# Editing a helical minibinder against a TfoX domain protein

The starting design was a 66-residue minibinder that laid its first helix across its target, a TfoX N-terminal domain-containing protein from Alphaproteobacteria.

Target sequence: MAVSTEYKAFVSDVLEPLGTVRIRAMFGGAGVYYHDMMFGLIANEVLHFKADDINRPAFEDEGMGPFVYEPPSGKTIAMSYWELPERLYDEPEEFLDWAKAAIEAASRAKKSKSKSKPKPKPKKKAARKKTVAKKKGR

Starting design: PPDFPEFEEEEAFIMFVFAYREIRRSKDRKDKIRIIIELVEKFRDMGFSRRIVRSLIKMLIEEIKQ

Backbone model:
Amino acid sequence: MAVSTEYKAFVSDVLEPLGTVRIRAMFGGAGVYYHDMMFGLIANEVLHFKADDINRPAFEDEGMGPFVYEPPSGKTIAMSYWELPERLYDEPEEFLDWAKAAIEAASRAKKSKSKSKPKPKPKKKAARKKTVAKKKGR
Amino acid sequence: PPDFPEFEEEEAFIMFVFAYREIRRSKDRKDKIRIIIELVEKFRDMGFSRRIVRSLIKMLIEEIKQ
Repeated sequence: MAVSTEYKAFVSDVLEPLGTVRIRAMFGGAGVYYHDMMFGLIANEVLHFKADDINRPAFEDEGMGPFVYEPPSGKTIAMSYWELPERLYDEPEEFLDWAKAAIEAASRAKKSKSKSKPKPKPKKKAARKKTVAKKKGR
Repeated sequence: PPDFPEFEEEEAFIMFVFAYREIRRSKDRKDKIRIIIELVEKFRDMGFSRRIVRSLIKMLIEEIKQ
């Protein structure tokens, strides 16, 4: 089921103070982007935010869980997007704090992956590869 | 499940999961095929690698066949 226009408008209104946030349809759900970086998703009209080891405890303390893929022939696979507690919809300042934490988590994940593209080794110069940037700036 | 790098390929995998759920809800083979075509078009438009796209589409077809 596609995400309703009303729900998208609601999420956009709450997130508006962040600035450049876009909600992009993804078949029966949607992705939530800060600039061009996904930090949230909407599934069954439930908003989920990107979480890693830093912000995940807050979701666990609220009894929330991750968005999952449940194939009939395989094990459940959990995504790194966790359900937002419903109470936050009535707490706009806290909601924005959780959104900022999710943006930070997405940023950390993006930085940790940016150096991992497979590359053929064009030539052997062992010493120079120690100058590449680290995975995270935090 | 496909072998992913965590960030760039998680977005593709989430899109796959959304398409999968929509296909499972559909009662019509023509609708299922339409959804698959849309997914391929979106992956092309988003610039995901052909290897990842092919892998995810293959998974999707297998899940539909049961």

Along that helix, binder F13, I14, F16, V17 and F18 met a largely nonpolar target surface that included L41, F67, Y69 and M79, while binder E10 paired with target K50. The first and second helices together surrounded F27, on a target loop. All structures and binding changes here were computed by a predictive model rather than measured. Each mutant was compared with the reference, the best design up to that point.

## E22K

Binder E22, in the first helix, touched target F27 and hydrogen-bonded to the backbone of target G28. Placed in the reference, E22K left predicted binding about where it was. Lysine kept the F27 contact but lost the hydrogen bond, suggesting that this bond contributed little.

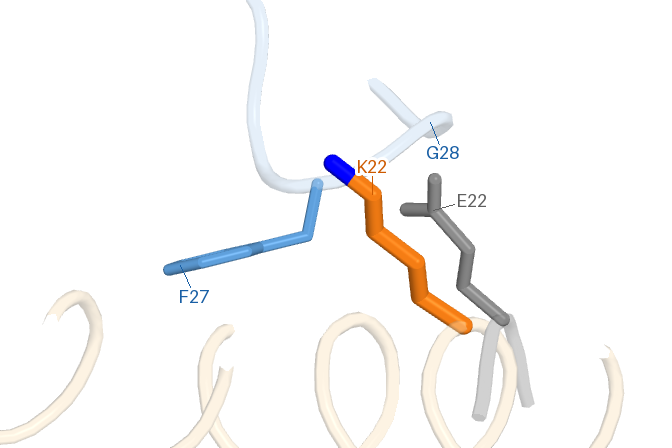
E22K is shown beside target F27 and G28, with the old side chain gray, the new one orange and target residues blue. Throughout, dashed lines are the polar contacts of just the one model drawn; the text follows the consensus of the predictions, so the two can differ.

## P1F

P1, at the binder's N-terminus, only grazed target I77. Introduced into this binder, P1F was a neutral change for modelled binding. The phenylalanine found no lasting partner, so its added nonpolar surface probably went unused.

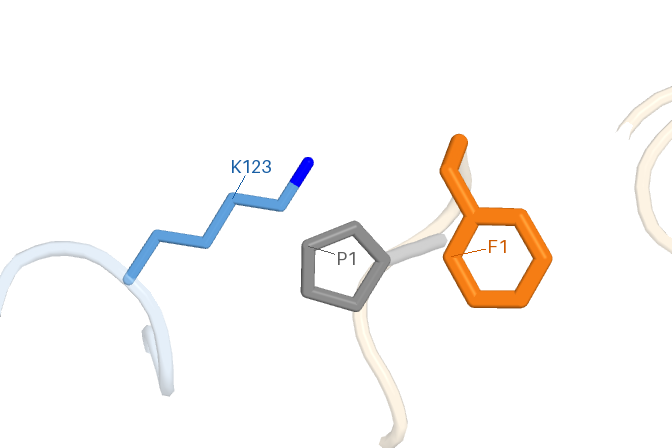
P1F is shown with target K123, the old binder overlaid on the new pose.

## K42M

Binder K42, in the second helix, rested against target F27. Once K42M was in the sequence, predicted affinity was higher. Methionine reached both M26 and F27 of the target, and a flexible, uncharged side chain plausibly suited this greasy patch better than lysine. Elsewhere, binder F18 gained contact with target F27 and binder F4 formed a backbone hydrogen bond to target K113, while binder M15 and E22 loosened from the F27 loop. This mutant became the reference.

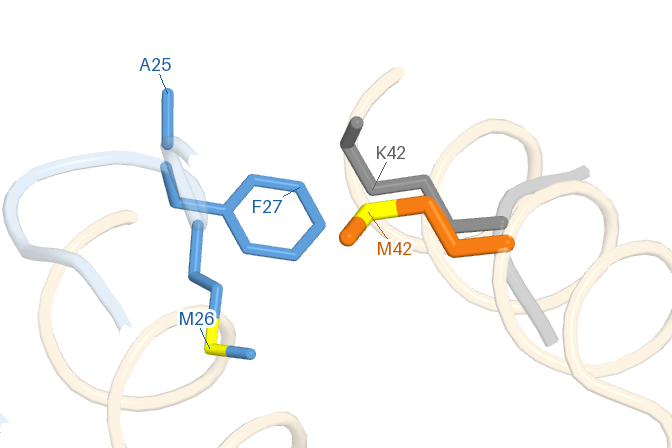
K42M is shown with target A25, M26 and F27.

## E38D

Binder E38 also leaned on target F27 from the second helix. With E38D, computed binding stayed put. The shorter aspartate retained both the charge and the contact, which may explain the tolerance.

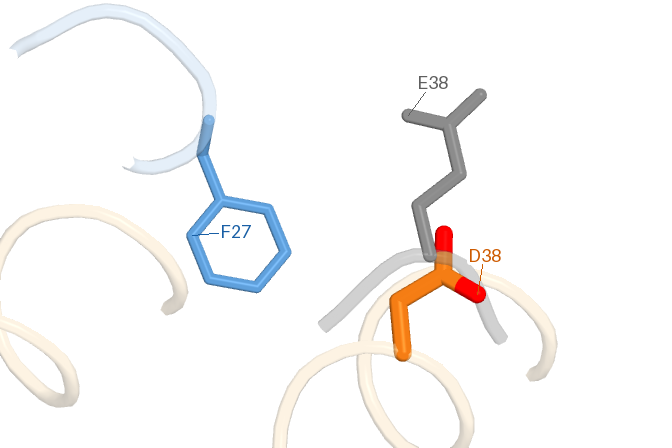
E38D is shown beside target F27.

## F18M

Binder F18 sat among target M26, F27, G29, L41, A43 and F67. When placed in the reference, F18M shifted predicted binding unfavorably. Methionine kept most of these neighbors but lost G29 and L41, and probably filled the pocket less completely than the broad ring had.

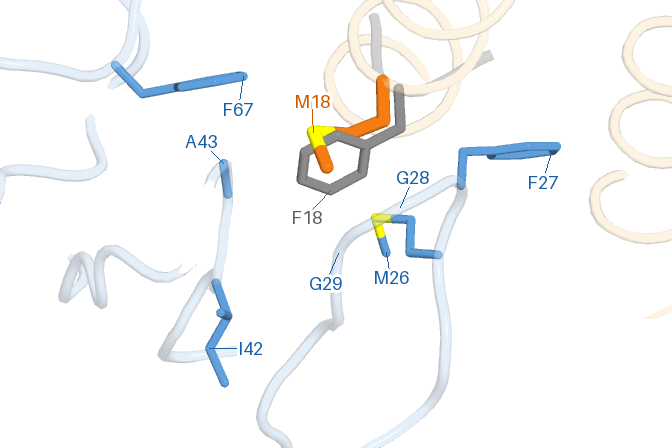
F18M is shown among target M26, F27, G28, G29, I42, A43 and F67.

## E9D/F18M/R21K

In the binder's first helix, E9 had no regular partner, F18 occupied its pocket, and R21 touched target F67 while hydrogen-bonding to the backbone of target V68. Introduced together, E9D/F18M/R21K was a setback for predicted binding. The binder shifted position, with D9 forming a salt bridge to target K113, K21 keeping arginine's contacts, and M18 losing target G29. F18M could account for the decline, although the effects of its companions were not separated.

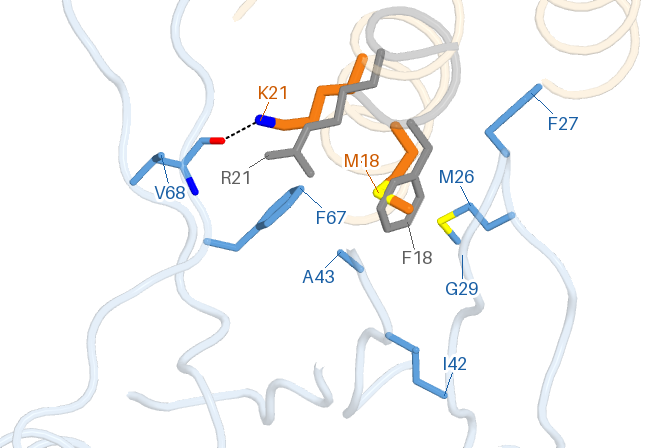
F18M and R21K are shown with target residues including M26, F27, F67 and V68.

## E10K/V17T/E22V

Binder E10 formed a salt bridge with target K50, hydrogen-bonded to the side chain and backbone of target S80, and touched target Y81. Binder V17 lay against target F67 and Y69, and binder E22 now only brushed the F27 loop. Once E10K/V17T/E22V was in the sequence, expected affinity was far lower. The binder could not be placed reliably, so no new contacts could be read. Repulsion between the new lysine and target K50 was a plausible cause, as was a polar threonine against aromatic rings.

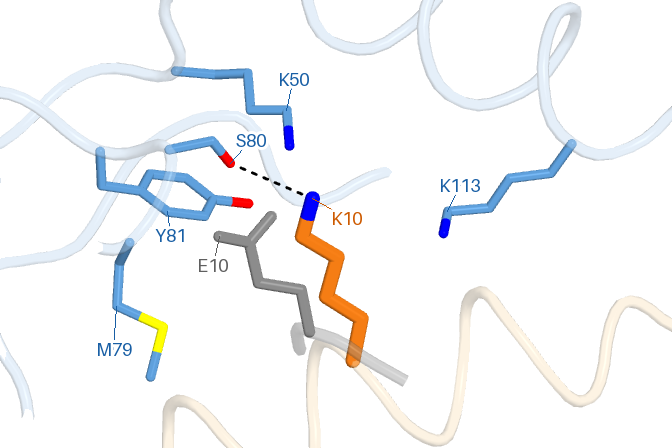
E10K is shown with target K50, M79, S80, Y81 and K113.

## F7M/E10D/M46V

Binder F7 nestled against target M37, A106, A109 and K110, binder E10 held its polar network, and binder M46 skimmed target R24 and Y33. With F7M/E10D/M46V, predicted binding went down sharply. M7 had no stable contact, D10 merely grazed target K113, and V46 remained peripheral. Aspartate may have been too short to reach glutamate's partners, but the loss at position 7 could also have mattered.

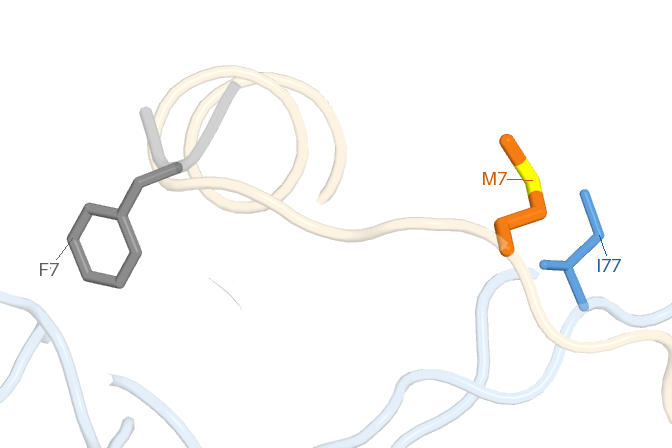
F7M is shown with target I77, the old binder overlaid on the new pose.

## E10Q

This edit changed only binder E10, the partner of target K50, S80 and Y81. Placed in the reference, E10Q shifted modelled binding very unfavorably. Glutamine kept a hydrogen bond to S80 but lost the salt bridge, the backbone bond and the Y81 contact. Because the two side chains are nearly the same size, the result pointed to the negative charge as central to this network.

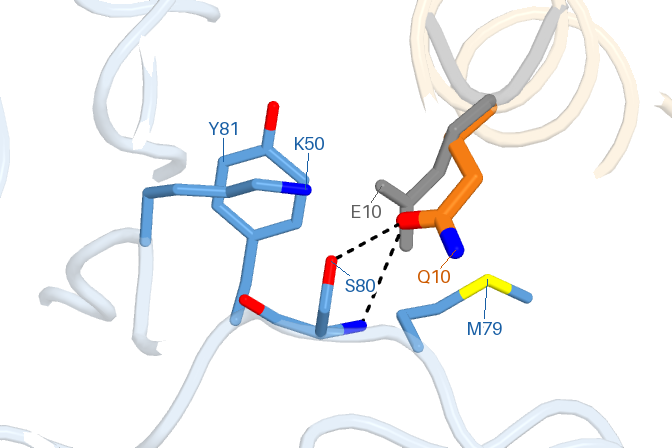
E10Q is shown with target K50, M79, S80 and Y81.

## F18I

Binder F18 spanned the pocket from the target's F27 loop to its L41, A43 and F67. Introduced into this binder, F18I was a large setback for computed binding. Isoleucine touched only target M26. Being hydrophobic was apparently not enough, as this short, branched side chain seemed to reach even less of the pocket than methionine.

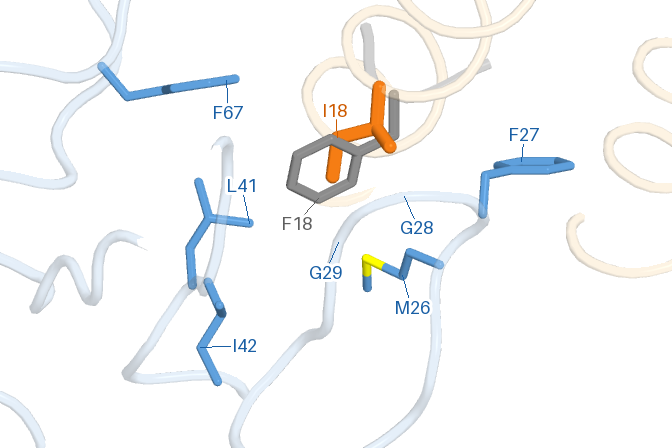
F18I is shown among target M26, F27, G28, G29, L41, I42 and F67.

## V17I/Y20V/I36L

Binder V17 touched target F67 and Y69, binder Y20 touched target Y69 and P72, and I36, in the second helix, had no consistent target contact. Once V17I/Y20V/I36L was in the sequence, predicted affinity was higher. I17 kept valine's partners and added target M79, V20 kept only Y69, and L36 stayed off the interface. Binder R24 also gained a hydrogen bond to the backbone of target E70. Isoleucine's extra carbon may have tightened the packing, but no edit could be credited alone. All three joined K42M in the new reference.

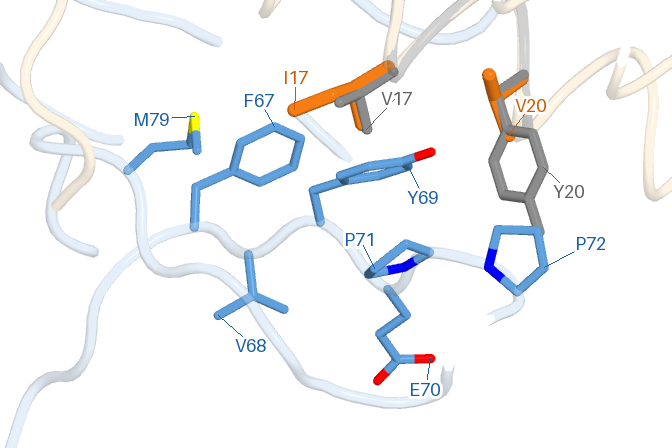
V17I and Y20V are shown with target F67 through P72 and M79.

## P5F/F18M/E22K

Binder P5, in the N-terminal loop, lightly touched target K113 and S116, while binder F18 filled its pocket and E22 skirted target F27 and G28. With P5F/F18M/E22K, predicted binding stayed about level. F5 found no steady partner, M18 lost target G29 and L41, and K22 settled against target F27. That contact might have offset the earlier cost of methionine, but the contacts did not clearly explain the result. The reference was retained.

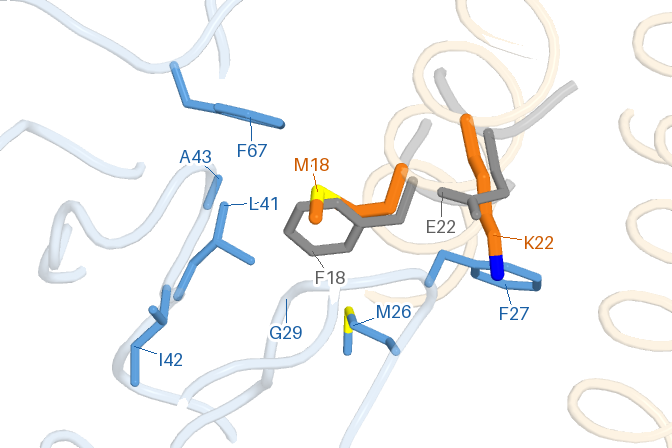
F18M and E22K are shown with target residues including M26, F27, L41 and F67.

## E38D in the V17I/Y20V/I36L/K42M background

Binder E38 still lay against target F27. Placed in this reference, E38D left modelled binding where it was. Aspartate again preserved the contact, suggesting that either length of acid served here.

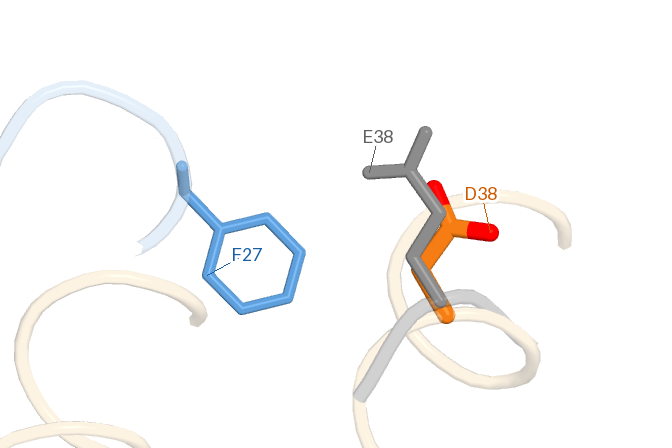
E38D is shown next to target F27.

## R21K

Binder R21 lay along target F67 and hydrogen-bonded to the backbone of target V68. Introduced alone, R21K was a neutral change for predicted binding. Lysine kept the F67 contact without the hydrogen bond, which therefore appeared dispensable.

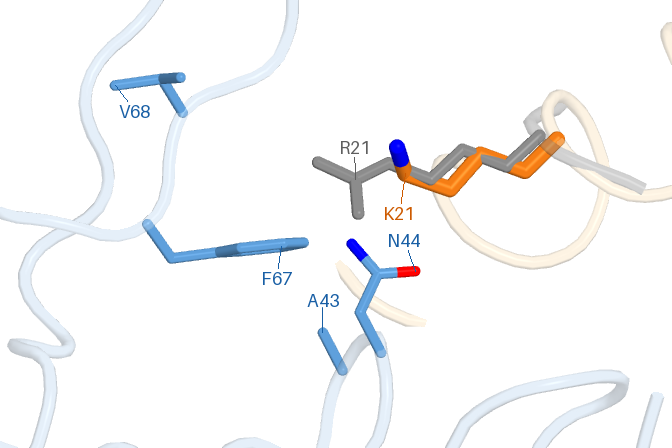
R21K is shown with target A43, N44, F67 and V68.

## P2N/F18M/R44K

Binder P2 touched target I77, binder F18 sat in its pocket, and R44, in the second helix, had no lasting target partner. Once P2N/F18M/R44K was in the sequence, computed affinity was lower. Neither N2 nor K44 engaged the target, and M18 again lost target G29 and L41. Poorer filling of the pocket was a likely contributor, possibly alongside the lost proline contact.

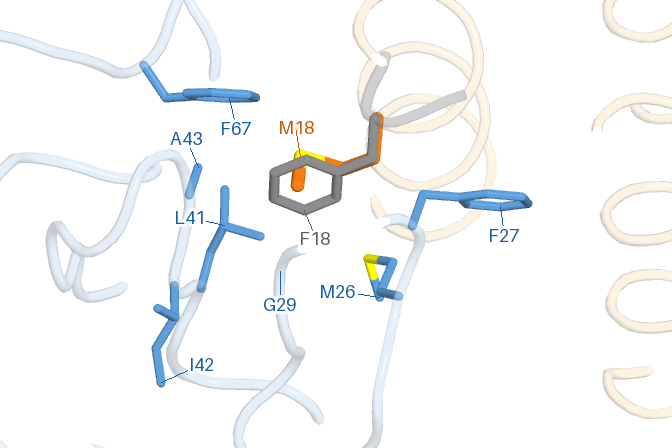
F18M is shown among target M26, F27, G29, L41, I42, A43 and F67.

## F16R

Binder F16, in the first helix, touched only target Y69. With F16R, predicted binding went down steeply. Arginine made no stable contact, and the binder moved: its E11 now paired with target K50, while its F7 left target M37 and A106. Despite its modest footprint, the ring may have helped hold the helix in position.

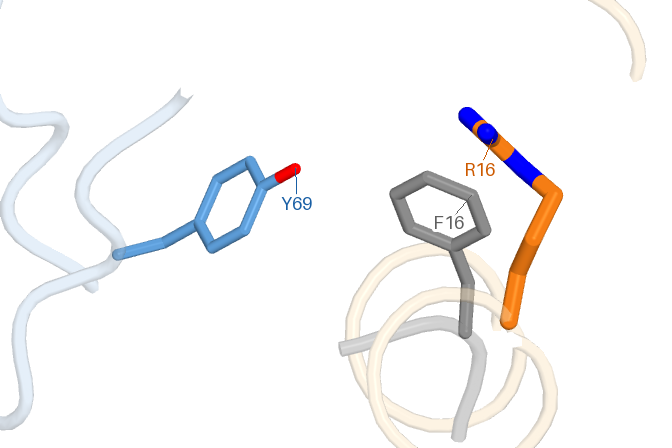
F16R is shown beside target Y69.

## R24Q

Binder R24 donated a hydrogen bond to the backbone of target E70. When placed in the reference, R24Q left expected binding essentially unchanged. Glutamine had no persistent contact, so the bond was probably worth little, as is common where water can compete.

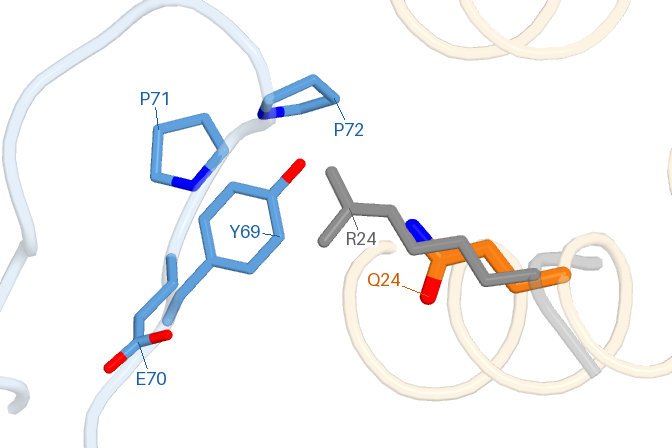
R24Q is shown with target Y69, E70, P71 and P72.

## F7H

Binder F7 lay against target M37 and the target helix bearing A106, A109, K110 and K113. Introduced into this binder, F7H was neutral for predicted binding. Histidine lost M37 and K113, but touched target K50 and hydrogen-bonded to the backbone of target M38. The polar ring seemingly traded some packing for a hydrogen bond, and the edit was not kept.

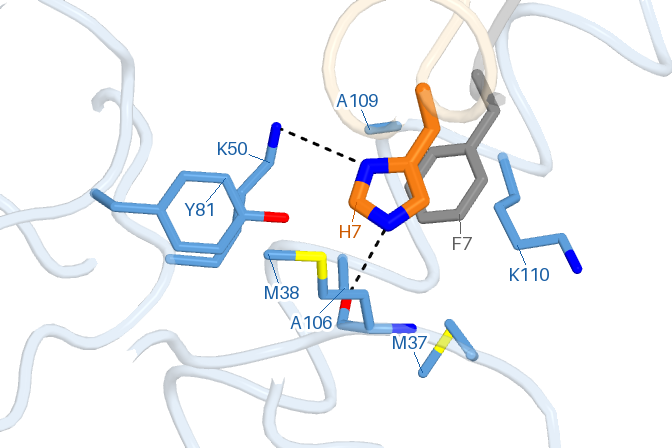
F7H is shown with target M37, M38, K50, Y81, A106, A109 and K110.

## V17I/Y20V/I36L/K42M and the target's preferences

The best design overall carried V17I/Y20V/I36L/K42M. Its predicted binding was far better than that of the start, and its interface was modelled with confidence.

Final design: PPDFPEFEEEEAFIMFIFAVREIRRSKDRKDKIRILIELVEMFRDMGFSRRIVRSLIKMLIEEIKQ

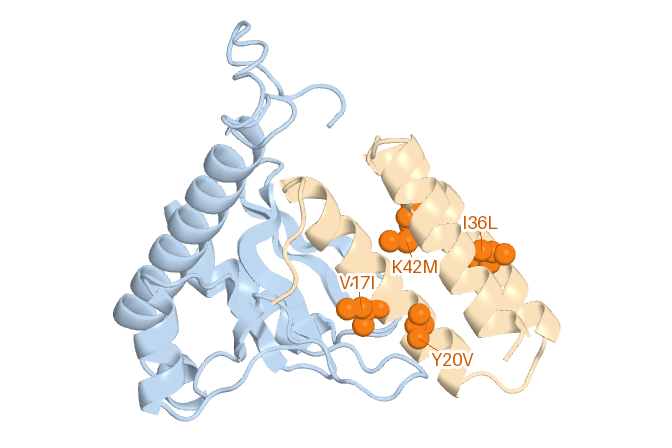
The final complex is shown with the target pale blue, the binder pale orange and the side chains that differ from the start as orange spheres.

The predictions favored a first helix with glutamate at position 10 to meet target K50 and S80, phenylalanine at 16 against target Y69, and phenylalanine at 18 in the pocket between target F27 and F67. They also favored methionine at binder position 42 against target M26 and F27. Isoleucine at 17, reaching target M79, was favored in combination with V20 and L36.

Binder positions 1, 21, 22, 24 and 38 tolerated the single edits tried, and position 7 accepted histidine's ring, all without predicted gain. The changes to avoid were removing the charge at position 10, placing arginine at 16, and replacing the ring at 18, where isoleucine carried a large predicted cost and methionine usually a smaller one.